A surface that mixes lysines and arginines with exposed hydrocarbon poses a double problem: a binder must cover nonpolar groups while leaving charged ones either paired or in water. Such a site lay on the archaeal probable transcription termination protein NusA, approached here with a 66-residue minibinder of two helices joined by an acidic loop.

Target sequence: MKQKVFFNSETLKTMSLFEKVTRSRLKDCFEDNNNLLIFVVDSGELKKAVGKAAANVKKLETMLKRKIRIIEYHDNITRFIKSLIFPMKVADIEIGTYDQMSSEEKAEAIITIIPQDHKTRGLIIGRNASNLRNYEFIVKKYFPIRELKVQ

Starting binder: QDELERLFREFMREFSANARENVREFLDDDDDDDDDDDDDDDDDDDLAALYAYQMSIMAQLFRNAQ

Backbone model:
Amino acid sequence: MKQKVFFNSETLKTMSLFEKVTRSRLKDCFEDNNNLLIFVVDSGELKKAVGKAAANVKKLETMLKRKIRIIEYHDNITRFIKSLIFPMKVADIEIGTYDQMSSEEKAEAIITIIPQDHKTRGLIIGRNASNLRNYEFIVKKYFPIRELKVQ
Amino acid sequence: QDELERLFREFMREFSANARENVREFLDDDDDDDDDDDDDDDDDDDLAALYAYQMSIMAQLFRNAQ
């Protein structure tokens, strides 16, 4: 029998509340490495989810008593990453393959972020690489990557 | 050292000063077709408010980092 439950009941209640408040299509809900409650909306749903003057965000924060983040899903990995790290700007995102360590490893993407400038590099990486690892965690949920790097 | 926090504060200030324009430039990156007369400044303001909120949370995280 295949497993059908991808979310526990508490997460399903939270997702249902989000959809009720925002009237947007929600793809996923999870906590990131900073204990922020992440909502991933379908492509094209971000403006609706946010509401006028980000009113929906404030309402959800109050009702859930949690700090939240809303991100937009894109099926193109480059677009997803750019959207995820905005407003930090990048000059380019390079897609490579992992092939150096072992012939047993399947080819998975190694993504390299090329920041717009030197200060943006530091902001993307964060203290002790905490932002970079957090972005990597989120991207890995939807794309088969080995590693997210910043050059 | 807290130079990372200082850089982030400077970044937040620069973004806030031109928030609508920064969001508009980001949105126009891939799907522009030119200047429609359709004025949706409110949408840019709504997204700018989201990103300002989220950056304020990130600033708190930088301050509280272990």

All structures and binding effects were computed, not measured, and may be mistaken. Each candidate was made from, and compared with, the best design so far, called the reference.

## Candidate 1: N22M/Y53G

For N22M/Y53G, predicted binding to the target was lower. Binder Asn22, in the first helix, had only grazed the target's Phe86 and Lys89. Tyr53, in the second, had lain against target Val57 and Glu61, hydrogen-bonding to the latter. The variant could not be placed reliably. Glycine removes both ring and hydroxyl and favors helices poorly, making it the likelier cause, although the changes were not separated.

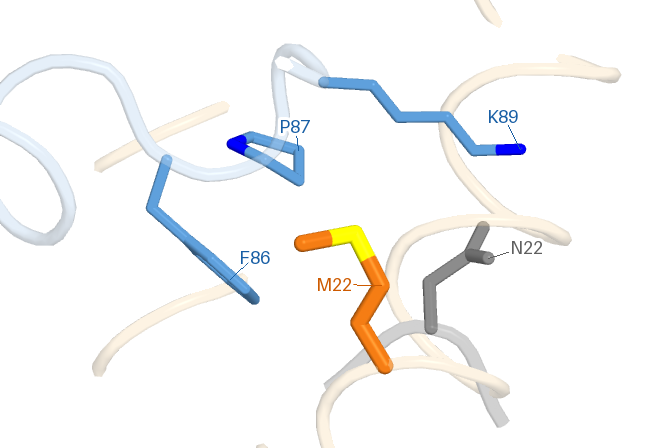
N22M beside target Phe86, Pro87 and Lys89, with the old side chain gray, the new one orange and target residues blue. Each close-up shows one of several predicted models, with close polar atoms joined by dashes; some don't hold up in repeat predictions, and the text doesn't count them.

## Candidate 2: D46T/L47V

What D46T/L47V did to predicted binding was to reduce it. In the second helix, binder Asp46 had touched the target's Gly51 and Lys52 and hydrogen-bonded to the backbone of Ala53, while binder Leu47 covered target Leu46, Lys47 and Val50. No dependable pose emerged. Two β-branched residues may have strained the helix while sacrificing a carboxylate and some nonpolar reach.

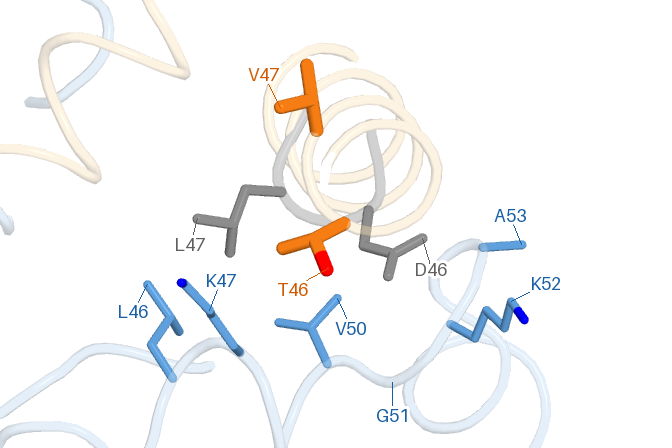
D46T/L47V with target Leu46, Lys47, Val50, Gly51, Lys52 and Ala53.

## Candidate 3: L50M

Variant L50M was predicted to preserve affinity. Methionine kept this second-helix position's contacts with target Leu46 and Val50 and extended to Val57, but binder Gln54 lost its hydrogen bond to the backbone of target Ile70. Gain and loss may have cancelled, and Leu50 stayed.

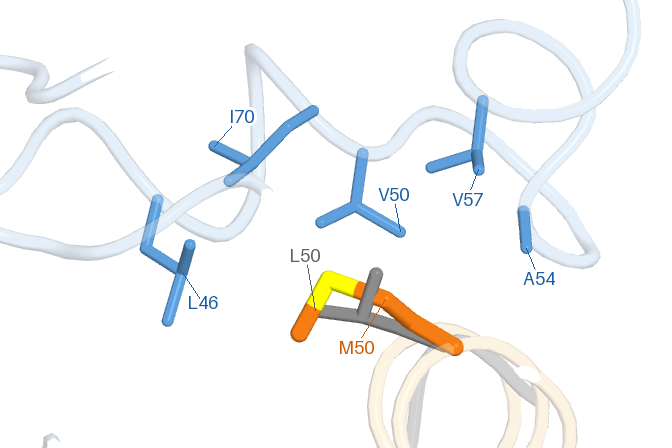
L50M among target Leu46, Val50, Ala54, Val57 and Ile70.

## Candidate 4: L4D/V23Y

The modelled interface after L4D/V23Y was plausibly less stable. In the first helix, binder Leu4 had nestled against the target's Gly122, Leu123, Gly126 and Arg127, and Val23 against Phe86. The variant's position was uncertain. Burying a carboxylate would be costly even near an arginine, and tyrosine might have crowded the target's Phe86; either could account for the result.

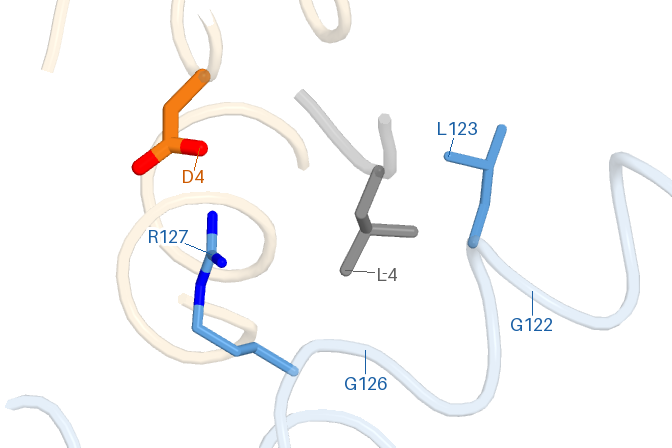
L4D, laid onto the earlier pose, with target Gly122, Leu123, Gly126 and Arg127.

## Candidate 5: L4P/F8H/L50R

With L4P/F8H/L50R, binding dropped, according to the model. Binder Leu4 and Phe8 had shared the target's Leu123, and Leu50 had rested on its Leu46 and Val50. Without a trustworthy pose, the causes remained conjectural: proline can distort a helix, histidine is more polar than phenylalanine, and arginine brought charge to a hydrophobic patch.

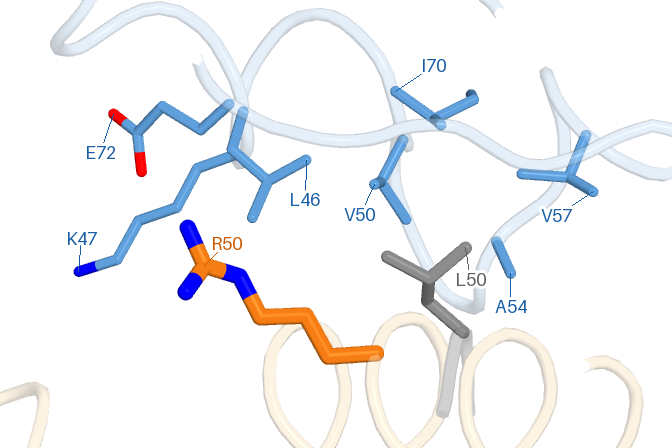
L50R, laid onto the earlier pose, near target Leu46, Val50, Val57 and Ile70.

## Candidate 6: D42Y

For D42Y, computed binding held steady. Early in the second helix, binder Asp42 had formed a salt bridge with target Lys52; tyrosine instead lay along Lys47, Lys48 and Gly51. Elsewhere, binder Tyr51 gained target Pro87 and binder Leu4 lost Gly122. Packing apparently substituted for an exposed ion pair, and the change was not kept.

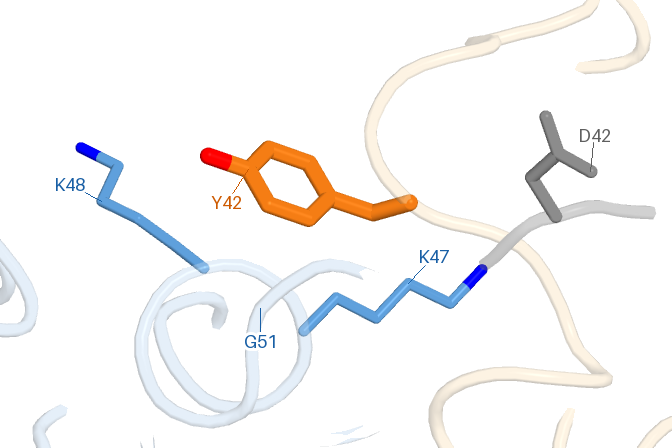
D42Y with target Lys47, Lys48 and Gly51, the old binder laid onto the new pose.

## Candidate 7: F62L

The predicted effect of F62L was to improve binding. Near the end of the second helix, binder Phe62 had touched target Asn131 and hydrogen-bonded through its backbone to Arg127. Leucine only brushed Arg127, and binder Leu4 lost contact with target Gly122. These contacts did not explain the gain. F62L entered the reference.

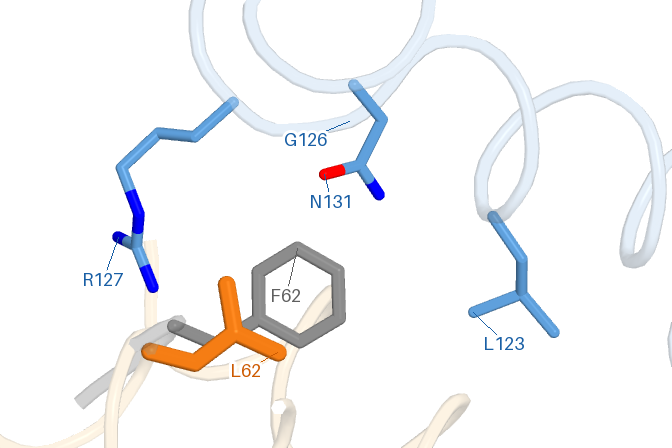
F62L beside target Leu123, Gly126, Arg127 and Asn131.

## Candidate 8: L4S

Variant L4S was classed as affinity-lowering in the prediction. Binder Leu4 had covered target Leu123, Gly126 and Arg127, and with serine no convincing complex formed. This lone change suggested that the position needed nonpolar bulk, consistent with the earlier aspartate and proline variants.

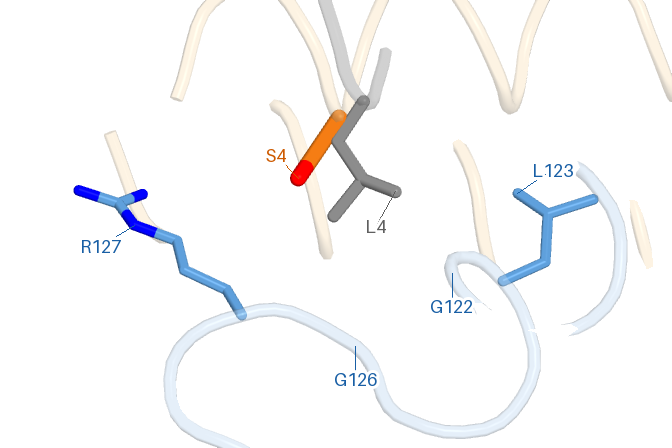
L4S facing target Gly122, Leu123, Gly126 and Arg127.

## Candidate 9: L47F/L62V

After L47F/L62V, the computed interface was plausibly less stable. Binder Leu47 had fitted against target Leu46 and Lys47, whereas Leu62 scarcely reached Arg127. The variant's pose was unresolved. Both valine and phenylalanine at position 47 had now accompanied losses, hinting that leucine's shape mattered, but neither was tested alone.

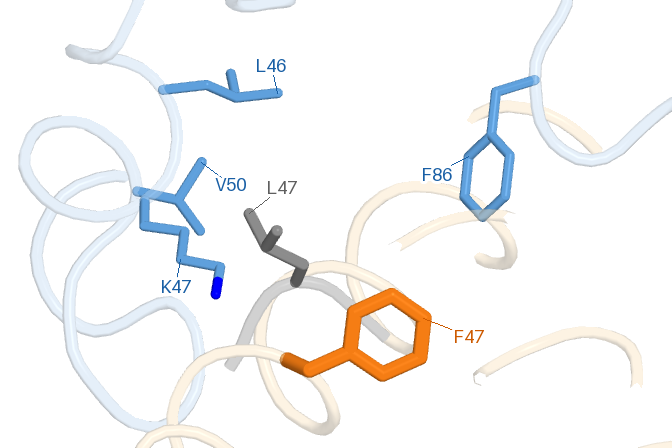
L47F near target Leu46, Lys47, Val50 and Phe86.

## Candidate 10: Y51R/Q60F

With Y51R/Q60F, modelled binding fell sharply. In the second helix, binder Tyr51 had lain against the target's Phe86, while Gln60 only skirted Lys67. No reliable placement was found. Replacing an aromatic partner with a cation on an already basic surface was a plausible cause, though the new phenylalanine may have contributed.

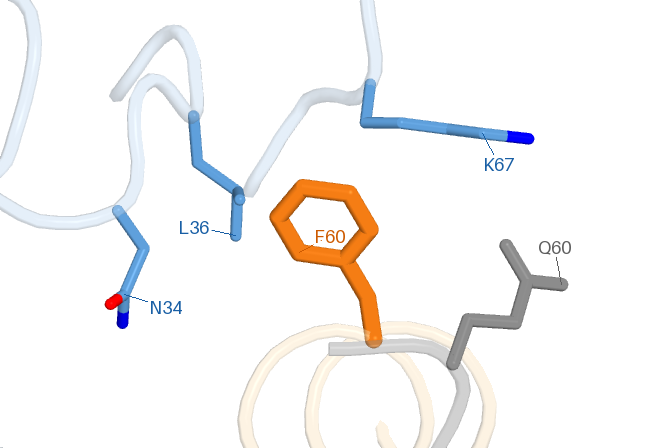
Q60F, laid onto the earlier pose, with target Asn34, Leu36 and Lys67.

## Candidate 11: L50Y/A65S

For L50Y/A65S, predicted binding was higher. Binder Tyr50 gave up leucine's contact with target Leu46 but spanned Val50, Val57 and Ile70, hydrogen-bonding to the Ile70 backbone. Near the binder's C-terminus, Ser65 hydrogen-bonded to target Arg127, where alanine had lacked a steady partner. Binder Gln54 traded its bond to target Ile70 for one to Arg69, while binder Asp46 and Ile57 lost target Gly51 and Leu36, respectively.

Tyrosine seemed suited to a nonpolar patch bordered by accessible strand backbone, but either new hydroxyl could have helped. Both changes were carried forward.

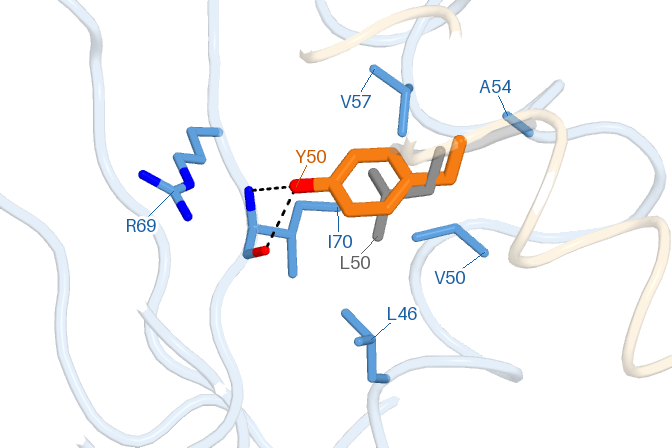
L50Y among target Leu46, Val50, Val57, Arg69 and Ile70.

## Candidate 12: D46V/L62Y

What D46V/L62Y did to computed binding was to weaken it. Binder Val46 spread over target Lys47, Val50, Gly51 and Lys52 but forfeited aspartate's hydrogen bond to the Ala53 backbone. Binder Tyr62 kept the backbone bond to target Arg127 that leucine made in this reference, adding bonds to Asn131 and the Leu123 backbone. Binder Tyr50 lost its packing against target Ile70.

Added contacts thus brought no net benefit. Together with the threonine variant, this pointed tentatively to the value of Asp46.

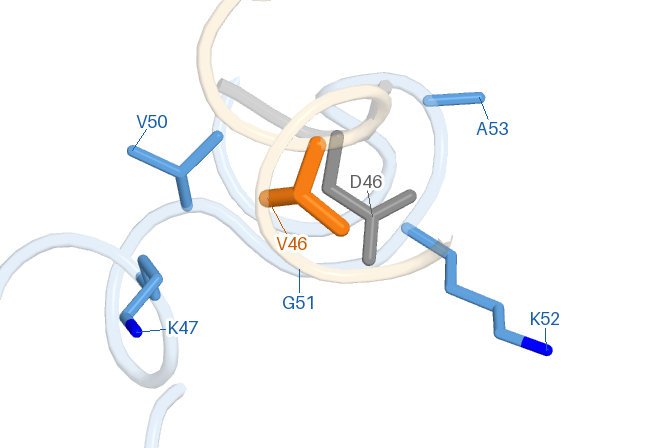
D46V with target Lys47, Val50, Gly51, Lys52 and Ala53.

## Candidate 13: F11L

Variant F11L was computed to be affinity-preserving. In the first helix, leucine retained phenylalanine's contacts with target Met88 and Leu123 but lost Pro87, while binder Leu7 gained Leu123. An aromatic ring appeared dispensable so long as the patch stayed covered. Phe11 remained.

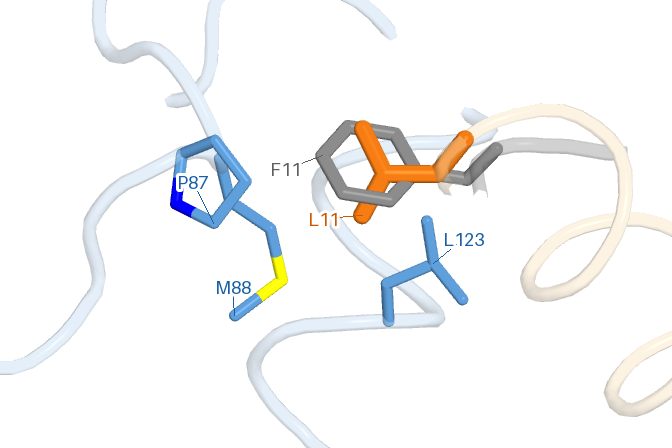
F11L against target Pro87, Met88 and Leu123.

## Candidate 14: A49L

The predicted interface after A49L was plausibly as stable as before. This second-helix position touched only target Ala53 with either side chain. The extra hydrocarbon found no new partner, and alanine was retained.

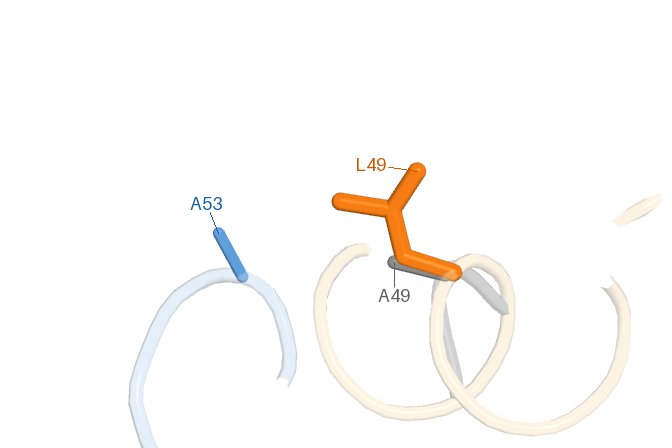
A49L beside target Ala53.

## Candidate 15: E10Q

With E10Q, binding held steady in the model. Binder Glu10, in the first helix, had formed a salt bridge with target Lys119, which glutamine hardly contacted. The ion pair was probably worth little in competition with water. The reference was unchanged.

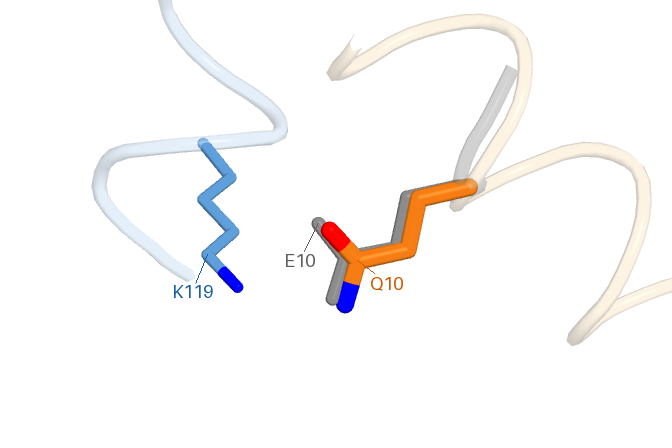
E10Q beside target Lys119.

## Candidate 16: D30V

For D30V, expected binding was higher. Late in the first helix, binder Asp30 had paired with target Arg79 in the starting design but had no steady partner in the reference. Valine packed against that arginine, although binder Glu10 lost its salt bridge to target Lys119 and binder Asn22 a hydrogen bond to Lys89. Trading an idle charge in an acidic stretch for nonpolar contact probably helped. D30V was kept.

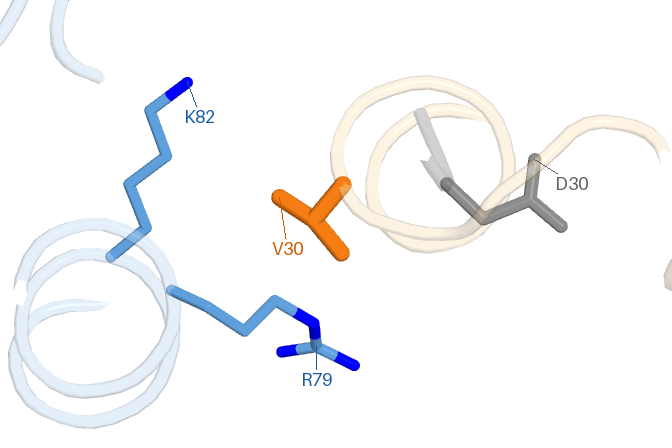
D30V with target Arg79 and Lys82, the old binder laid onto the new pose.

## Candidate 17: N22M/D31M/M55L

The modelled effect of N22M/D31M/M55L was to improve binding. Binder Met22 packed against target Lys89, which asparagine had only grazed. In the loop, Met31 lay against target Glu72, and neighboring Asp32 took over Asp31's salt bridge to Arg79. Second-helix Leu55 kept methionine's contact with target Pro87. Binder Phe26 and Tyr53 lost contact with target Lys82 and Lys58, respectively.

Adding packing while preserving the ion pair may have helped, but no change could be credited alone. All were kept, and Met22's presence strengthened the suspicion against Y53G in the first candidate.

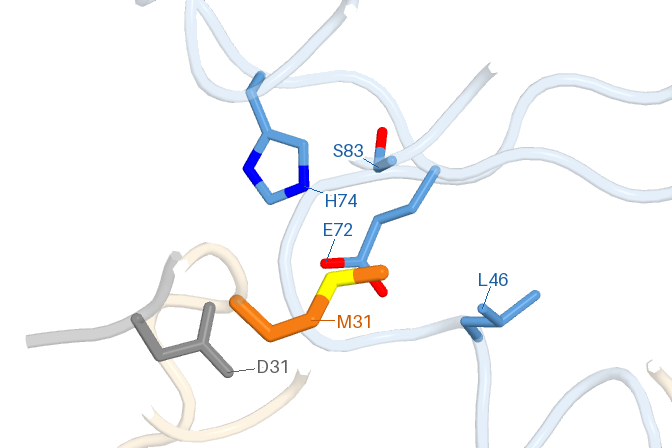
D31M near target Leu46, Glu72, His74 and Ser83, the old binder laid onto the new pose.

## What the predictions favored

The best design combined N22M/D30V/D31M/L50Y/M55L/F62L/A65S. It was predicted to bind far better than the starting binder, with a confidently modelled interface.

Final binder: QDELERLFREFMREFSANAREMVREFLDDVMDDDDDDDDDDDDDDDLAAYYAYQLSIMAQLLRNSQ

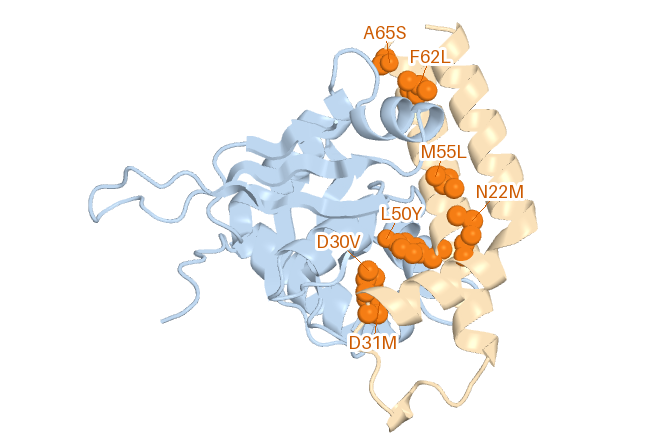
The final complex, with the target pale blue, the binder pale orange and side chains that differ from the start as orange spheres.

The predictions favored nonpolar cover across the site. Binder Leu4, Phe8 and Phe11 gathered around target Leu123, with leucine also acceptable at position 11. Binder Phe15, Val23, Phe26, Tyr51 and Leu55 covered the target's Phe86–Pro87 patch, while binder Leu47, Tyr50 and Tyr53 ran from target Leu46 to Val57.

Hydrogen bonds to the target's backbone complemented this packing, notably binder Asp46 to Ala53 and Tyr50 to Ile70; binder Tyr53 and Ser65 engaged the side chains of target Glu61 and Arg127. Basic target residues did not always need an acid: the salt bridges of binder Glu10 and Asp42 were expendable, and valine was preferred at position 30. Leucine was favored over phenylalanine at 62.

The clearest thing to avoid was a small polar residue at binder position 4. On the weaker evidence of combined changes, the predictions also discouraged arginine at 50 or 51, glycine at 53, and replacing Asp46 or Leu47.